Client: The target is a DUF3247 domain-containing protein: MTQTAERVCISDAEIAHLEMLVTQLPDQARVELVLDDDSTMVGTVAVRPTVQTFIDPAGQEGVNGLLRIDDAADPSQLRWIWLDRIREVRRLDPVR

The starting minibinder is: SPLDIDKEYVMNTFDESKRSGEGIQIGGPLLDKYMILLLIDGDSFKLYVIGKDLKYPKKLSEEDERMVEEAREKVQRILEEWKRRQ

The two are predicted to dock like this:
């Protein structure tokens, strides 16, 4: 499949970061995401994201992924985020 | 525009989801301003359409709706073939 993204990751460091994020985002994990603009987003991982190949607007092939975070209190809330926007994942509620 | 769904990639994703017990999300064919995303979970799937701005579109054109339905039907046929091989 040919997929497009506004940004793609190419360097080894960028790709390693994306792969690390995937390990921190298993199905149903409750997380706080720290984004690259220092804002935060809290929710539950709907499905573990995957790192996939995309083409950016300049035609550059690279990798990225889409994450869906659900808010159980407002399931109609649109909460999709590109993995390359995520600087840090903090696990919430690890009890039990 | 024609939807180019890689049958082997989708079938391999069904295998991986069943083996791992987890849902796996893959990207779908490109539309002008939308992405089609597949959530493959065991022997089932769901299809989502979101804008490139990551928002759910309020309304798709009749042509875009038809293209999405064609994609769904194609993935359904791949799923049925995958099930026959199990």
């Amino acid at each position: 499949m040919t997929q497009t993204a506004e940004r793609v990751c190419i360097s080894d460091a960028e790709i390693a970061h994306l792969e690390m994020l995937v390990t921190q985002l298993p199905d149903q994990a409750r997380v706080e995401l720290v984004l690259d603009d220092d804002s935060t987003m809290v929710g539950t991982v709907a499905v573990r994201p995957t790192v996939q190949t995309f083409i950016d607007p300049a035609g550059q092939e690279g990798v990225n992924g889409l994450l869906r975070i659900d808010d159980a209190a407002d399931p109609s809330q649109l909460r999709w985020i590109w993995l390359d926007r995520i600087r840090e994942v903090r696990r919430l509620d690890p009890v039990r | 525009s024609p939807l180019d769904i890689d049958k082997e990639y989708v079938m391999n994703t069904f295998d991986e989801s069943k083996r791992s017990g987890e849902g796996i999300q893959i990207g779908g064919p490109l539309l002008d301003k939308y992405m089609i995303l597949l959530l493959i979970d065991g022997d089932s799937f769901k299809l989502y359409v979101i804008g490139k701005d990551l928002k759910y579109p309020k309304k798709l054109s009749e042509e875009d709706e038809r293209m999405v339905e064609e994609a769904r039907e194609k993935v359904q046929r791949i799923l049925e073939e995958w099930k026959r091989r199990q």

Consultant: All structures and outcomes here come from computation, and none from experiment.

Client: What does the binder replacement Y56I do?

Consultant: It scores below the parent sequence. Tyr56, in a binder loop, lies against the target's Leu78 and Trp80 and hydrogen-bonds to the latter. Isoleucine cannot form that bond, but the mutant has no reliable placement on the target, so the cause is uncertain.

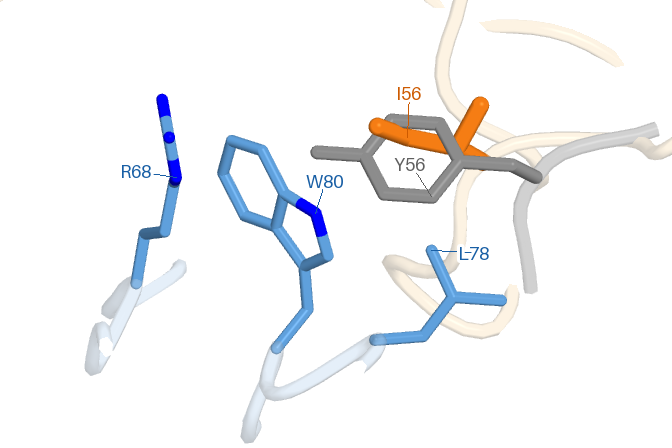
Y56I overlaid on the parent pose near Arg68, Leu78 and Trp80, with the old side chain gray, the new one orange and target residues blue. The close-ups each come from a single predicted structure, whose polar contacts are dashed; the text goes by what most predictions agree on, which may be fewer bonds.

Client: And I50L, in the third strand?

Consultant: This is computed to be unfavorable. Ile50 rests on target Trp80, and with leucine the binding arrangement becomes uncertain. The two are equally large, so the branching of the side chain may matter.

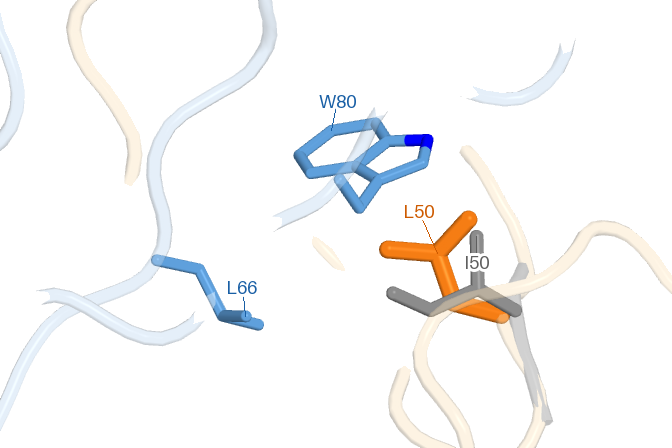
I50L overlaid on the parent pose, beside target Leu66 and Trp80.

Client: What about G27V, in the first strand?

Consultant: It scores far above the parent sequence and is carried forward. Valine keeps glycine's backbone hydrogen bonds to target Gln3 and Gln52 while reaching target Phe54 and Leu66. Contacts shift elsewhere too, but covering this hydrophobic patch is the likely benefit.

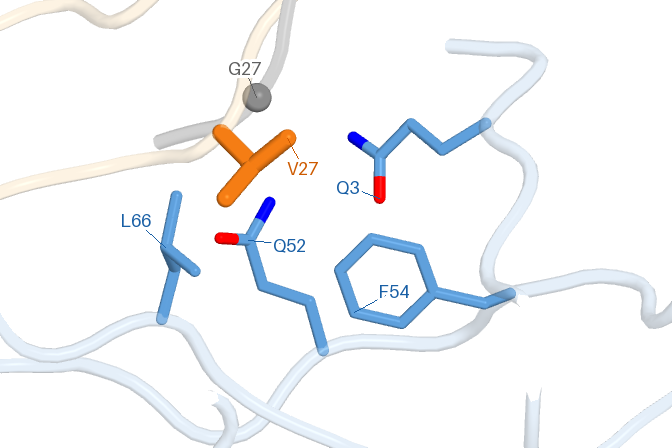
G27V with target Gln3, Gln52, Phe54 and Leu66.

Client: How do E16W and P29I fare together?

Consultant: They are predicted to be severely damaging. In the parent sequence, Glu16 on the first helix forms a salt bridge with target Arg48, and Pro29 on the first strand touches target Met1. The mutant cannot be placed with confidence. Losing the charge pair may contribute, though either replacement could be responsible.

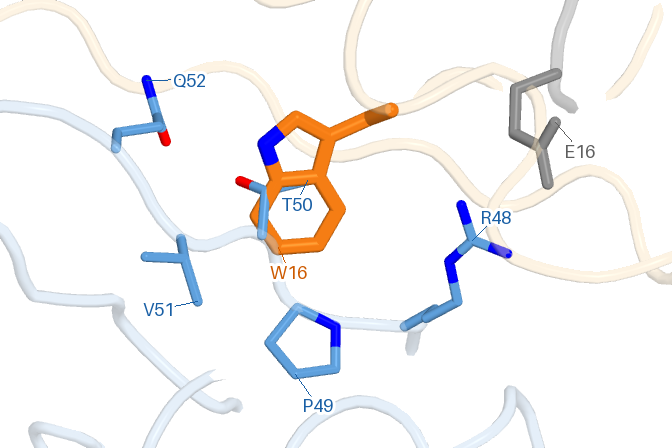
E16W overlaid on the parent pose, near target Arg48, Pro49 and Gln52.

Client: What happens with I26H?

Consultant: The mutant scores below the parent sequence. Ile26, in the first strand, only grazes target Met1, Thr50 and Gln52. Histidine adds a hydrogen bond to Gln52, but binder Asp6, Tyr9 and Glu16 lose packing against the target, which may outweigh the new bonds here and elsewhere.

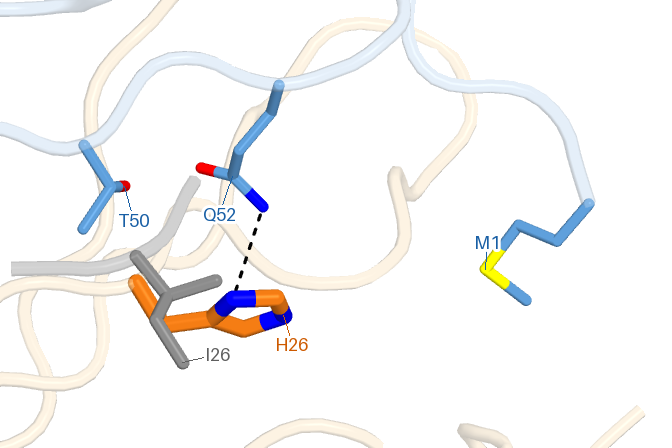
I26H with target Met1, Thr50 and Gln52.

Client: And L37Y combined with L54Y?

Consultant: That pair is computed to be strongly unfavorable. Leu37 in the second strand and Leu54 in a loop both touch target Leu66 and Trp80, with Leu54 also reaching Trp82. The tyrosines keep the tryptophan contacts but lose Leu66, suggesting that larger, more polar rings fit this patch poorly.

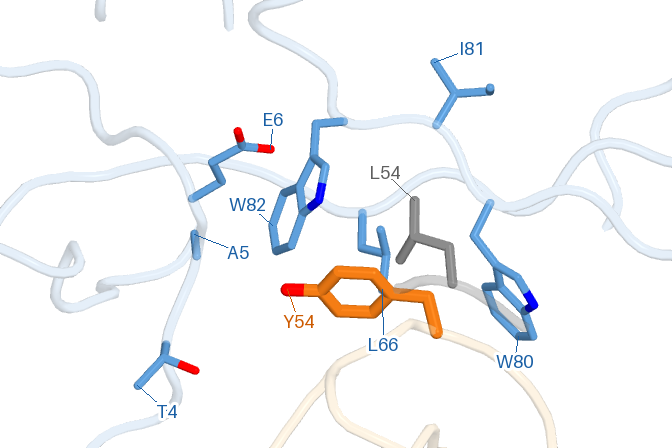
L54Y with target Leu66, Trp80, Ile81 and Trp82.

Client: What does L54K do?

Consultant: It scores far below the parent sequence. Leu54 sits among target Leu66, Trp80 and Trp82, whereas the lysine mutant yields no dependable arrangement. Burying a charge on that hydrophobic surface would plausibly be costly.

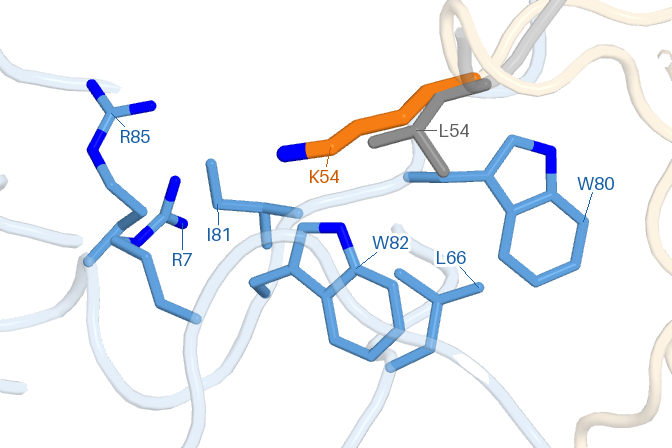
L54K with target Arg7, Leu66, Trp80, Trp82 and Arg85.

Client: How about L37Y alone?

Consultant: It is predicted to be damaging, though less so than when paired with L54Y. Position 37 again keeps target Trp80 and loses Leu66. The comparison suggests that Tyr54 adds a penalty in the double mutant.

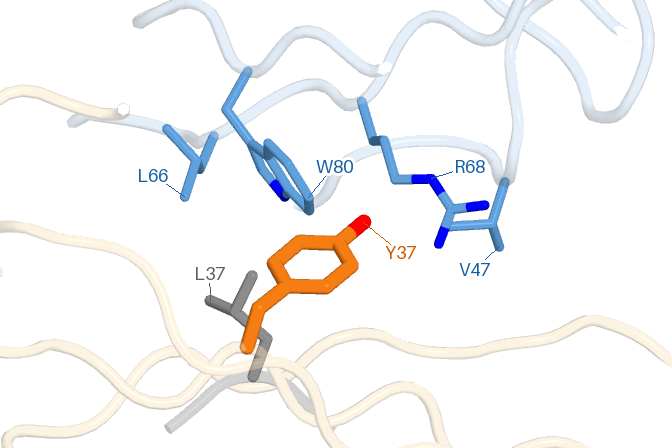
L37Y with target Val47, Leu66, Arg68 and Trp80.

Client: And Y48F, in the third strand?

Consultant: This replacement is predicted to be tolerated, with no real change, and is not kept. Either ring only brushes target Arg68, so the hydroxyl seems dispensable in this parent sequence.

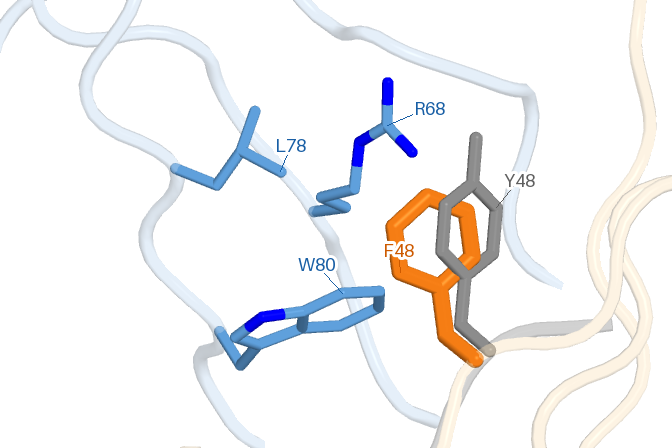
Y48F with target Arg68, Leu78 and Trp80.

Client: What comes of D4Y?

Consultant: It scores about level with the parent sequence, which stays. Asp4, in a loop near the binder's amino terminus, skims target Met1 and Thr2. Tyrosine settles against Met1, but binder Asp6 loses its contact there, so the changes may cancel.

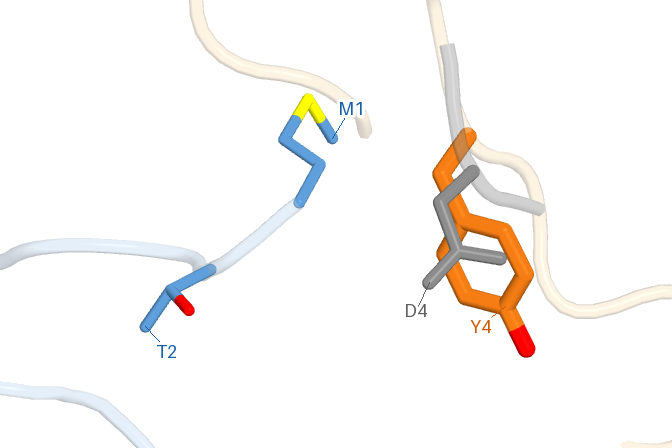
D4Y with target Met1 and Thr2.

Client: What about L39E, in the second strand?

Consultant: It is computed to be favorable and joins the parent sequence. Glutamate preserves leucine's contact with target Val47 and adds a salt bridge to target Arg68. Its methylene groups can supply packing while its carboxylate meets the positive charge, which probably explains the gain. The backbone of binder Gly28 also gains a hydrogen bond to target Gln3.

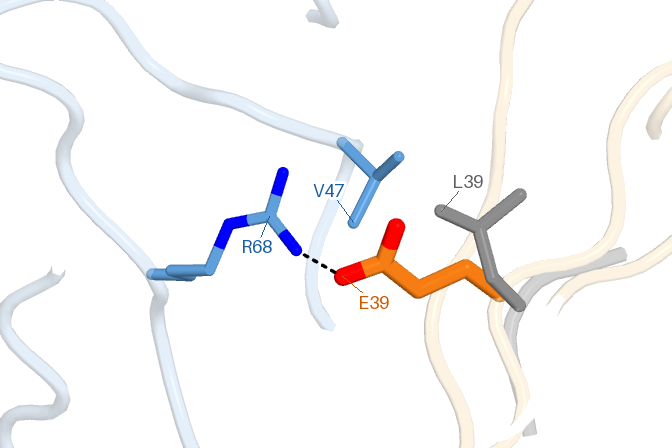
L39E with target Val47 and Arg68.

Client: How does E22R with Q25F compare?

Consultant: This mutant scores far below the parent sequence. At loop position 22, a salt bridge with target Arg48 gives way to neighboring positive charges, and binder Glu16 loses its bridge to Arg48 too. In the first strand, Phe25 touches target Val47, Arg68 and Trp80 but lacks Gln25's hydrogen bonds to target Arg48, Thr50 and Leu66. Both replacements look harmful, though their effects cannot be separated.

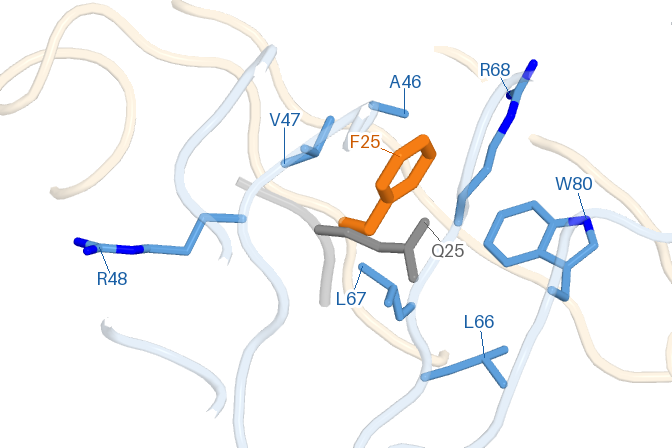
Q25F with target Val47, Arg48, Leu66, Arg68 and Trp80.

Client: What does Y56I do in the current parent sequence?

Consultant: Here it is predicted to be advantageous, and it is kept. Ile56 holds target Trp80 and gives up Leu78, which binder Tyr48 now touches, while binder Pro29 gains target Thr2 and Gln3. The same replacement is unfavorable without Val27 and Glu39, so perhaps their added anchoring lets this loop do without tyrosine.

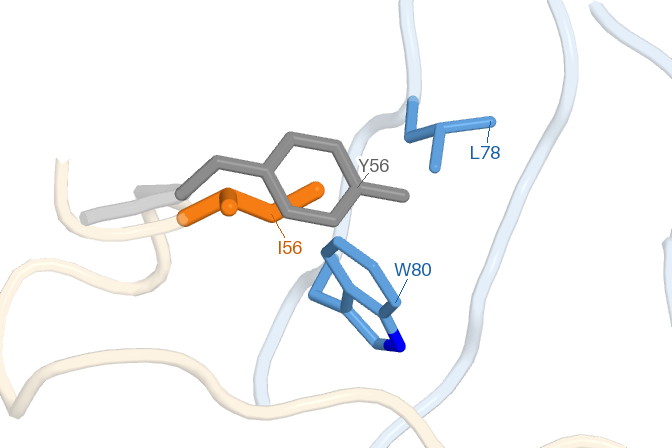
Y56I with target Leu78 and Trp80.

Client: And I26Y?

Consultant: The effect is computed to be neutral, so the parent sequence stands. Isoleucine lightly touches target Thr50 and Gln52, and tyrosine only grazes Gln52. The larger ring apparently finds little extra surface to cover.

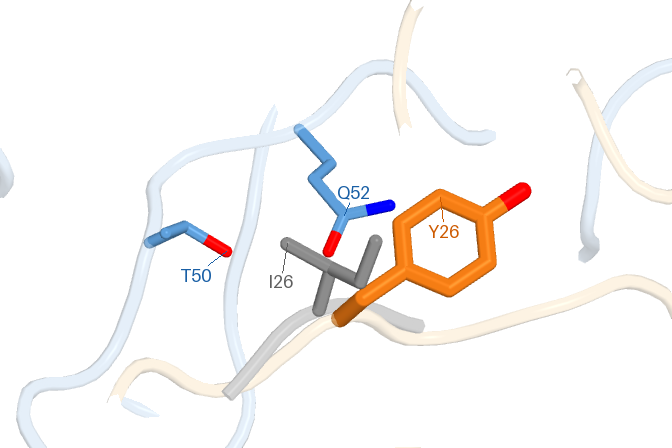
I26Y with target Thr50 and Gln52.

Client: How does V27M fare?

Consultant: It scores about the same, and valine stays. Methionine retains the backbone hydrogen bond to target Gln52 and the contacts with Phe54 and Leu66, and extends to target Trp82. That longer reach brings no evident benefit.

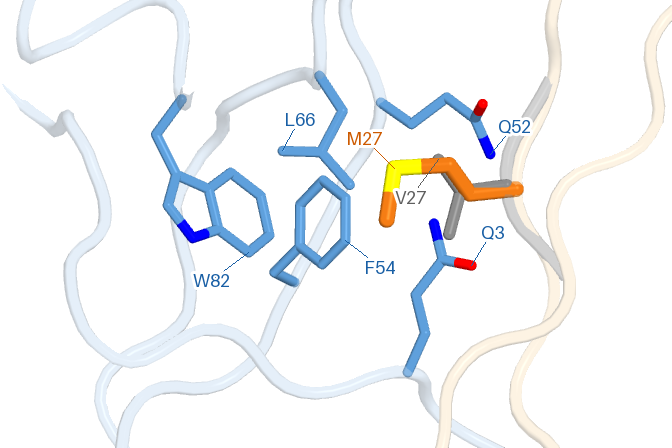
V27M with target Gln52, Phe54, Leu66 and Trp82.

Client: What about L37F with E39R?

Consultant: Together they are predicted to be highly damaging. Phe37 adds target Leu66 to the existing Trp80 contact. Arg39 keeps target Val47 but trades the Arg68 salt bridge for one with target Asp27, plus a hydrogen bond to the backbone of target Ala46. Losing the Arg68 pairing or crowding at position 37 could be the cause, and new contacts alone clearly do not ensure a better prediction.

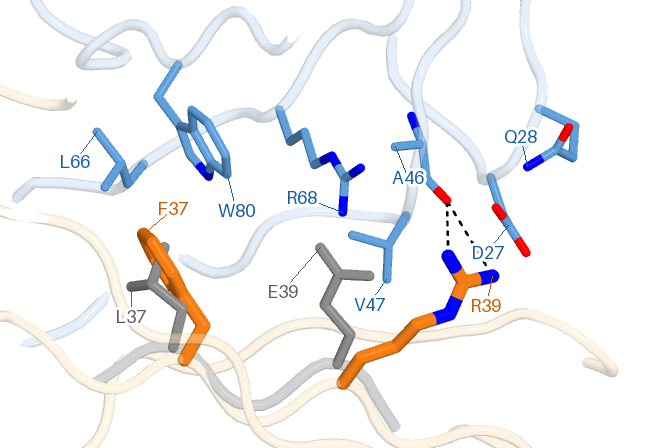
L37F and E39R with target Asp27, Ala46, Leu66, Arg68 and Trp80.

Client: And G28F with L37A?

Consultant: The pair scores above the parent sequence, and both are kept. Gly28, in the first strand, has no consistent target contact, and phenylalanine only just reaches target Gln3. Ala37 still touches target Trp80, as leucine does. These contacts do not explain the gain, and neither replacement can be credited alone.

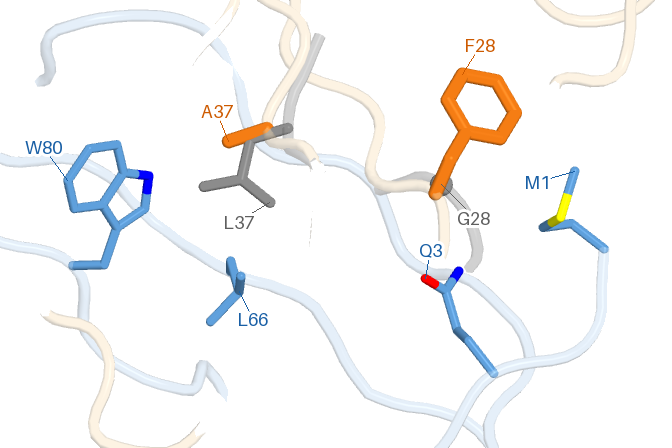
G28F and L37A with target Met1, Gln3, Leu66 and Trp80.

Client: Which sequence is best overall?

Consultant: That mutant, which carries G27V, G28F, L37A, L39E and Y56I. It scores far above the start and has a confidently predicted interface: SPLDIDKEYVMNTFDESKRSGEGIQIVFPLLDKYMIALEIDGDSFKLYVIGKDLKIPKKLSEEDERMVEEAREKVQRILEEWKRRQ

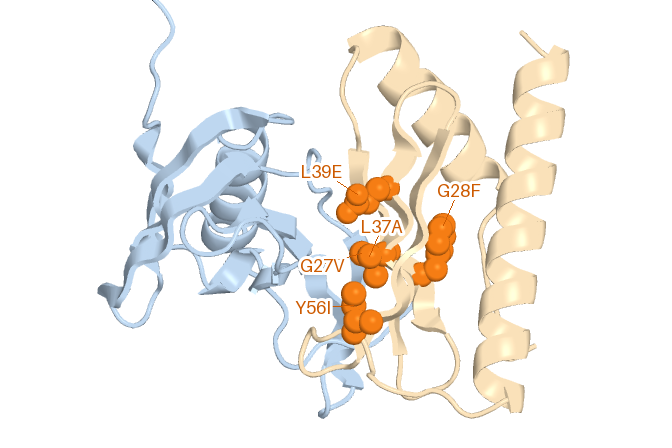
The final complex, with the target pale blue, the binder pale orange and side chains that differ from the start as orange spheres.

Client: So what does this target want from a binder?

Consultant: The predictions favor a binder strand whose backbone hydrogen-bonds to target Arg48, Thr50 and Gln52 through positions 25 and 27. Glutamine suits 25, while 27 benefits from a hydrophobic side chain, valine or methionine, near target Leu66.

They also favor acidic residues facing the target's arginines, with binder Glu16 and Glu22 at Arg48 and Glu39 at Arg68. The target's Leu66, Trp80 and Trp82 patch is best covered by mostly aliphatic side chains, here binder Met35, Ala37, Ile50, Leu54 and Ile56. Ala37 is supported only alongside Phe28, and Ile56 only with Val27 and Glu39 present. Binder positions 4 and 48 allow some variation, and 26 accepts tyrosine but not histidine.

The predictions argue against lysine at binder position 54, tyrosine at 37 and leucine at 50. On the evidence of double mutants only, they also disfavor arginine at 22 or 39 and aromatic rings at 16, 25 or 54.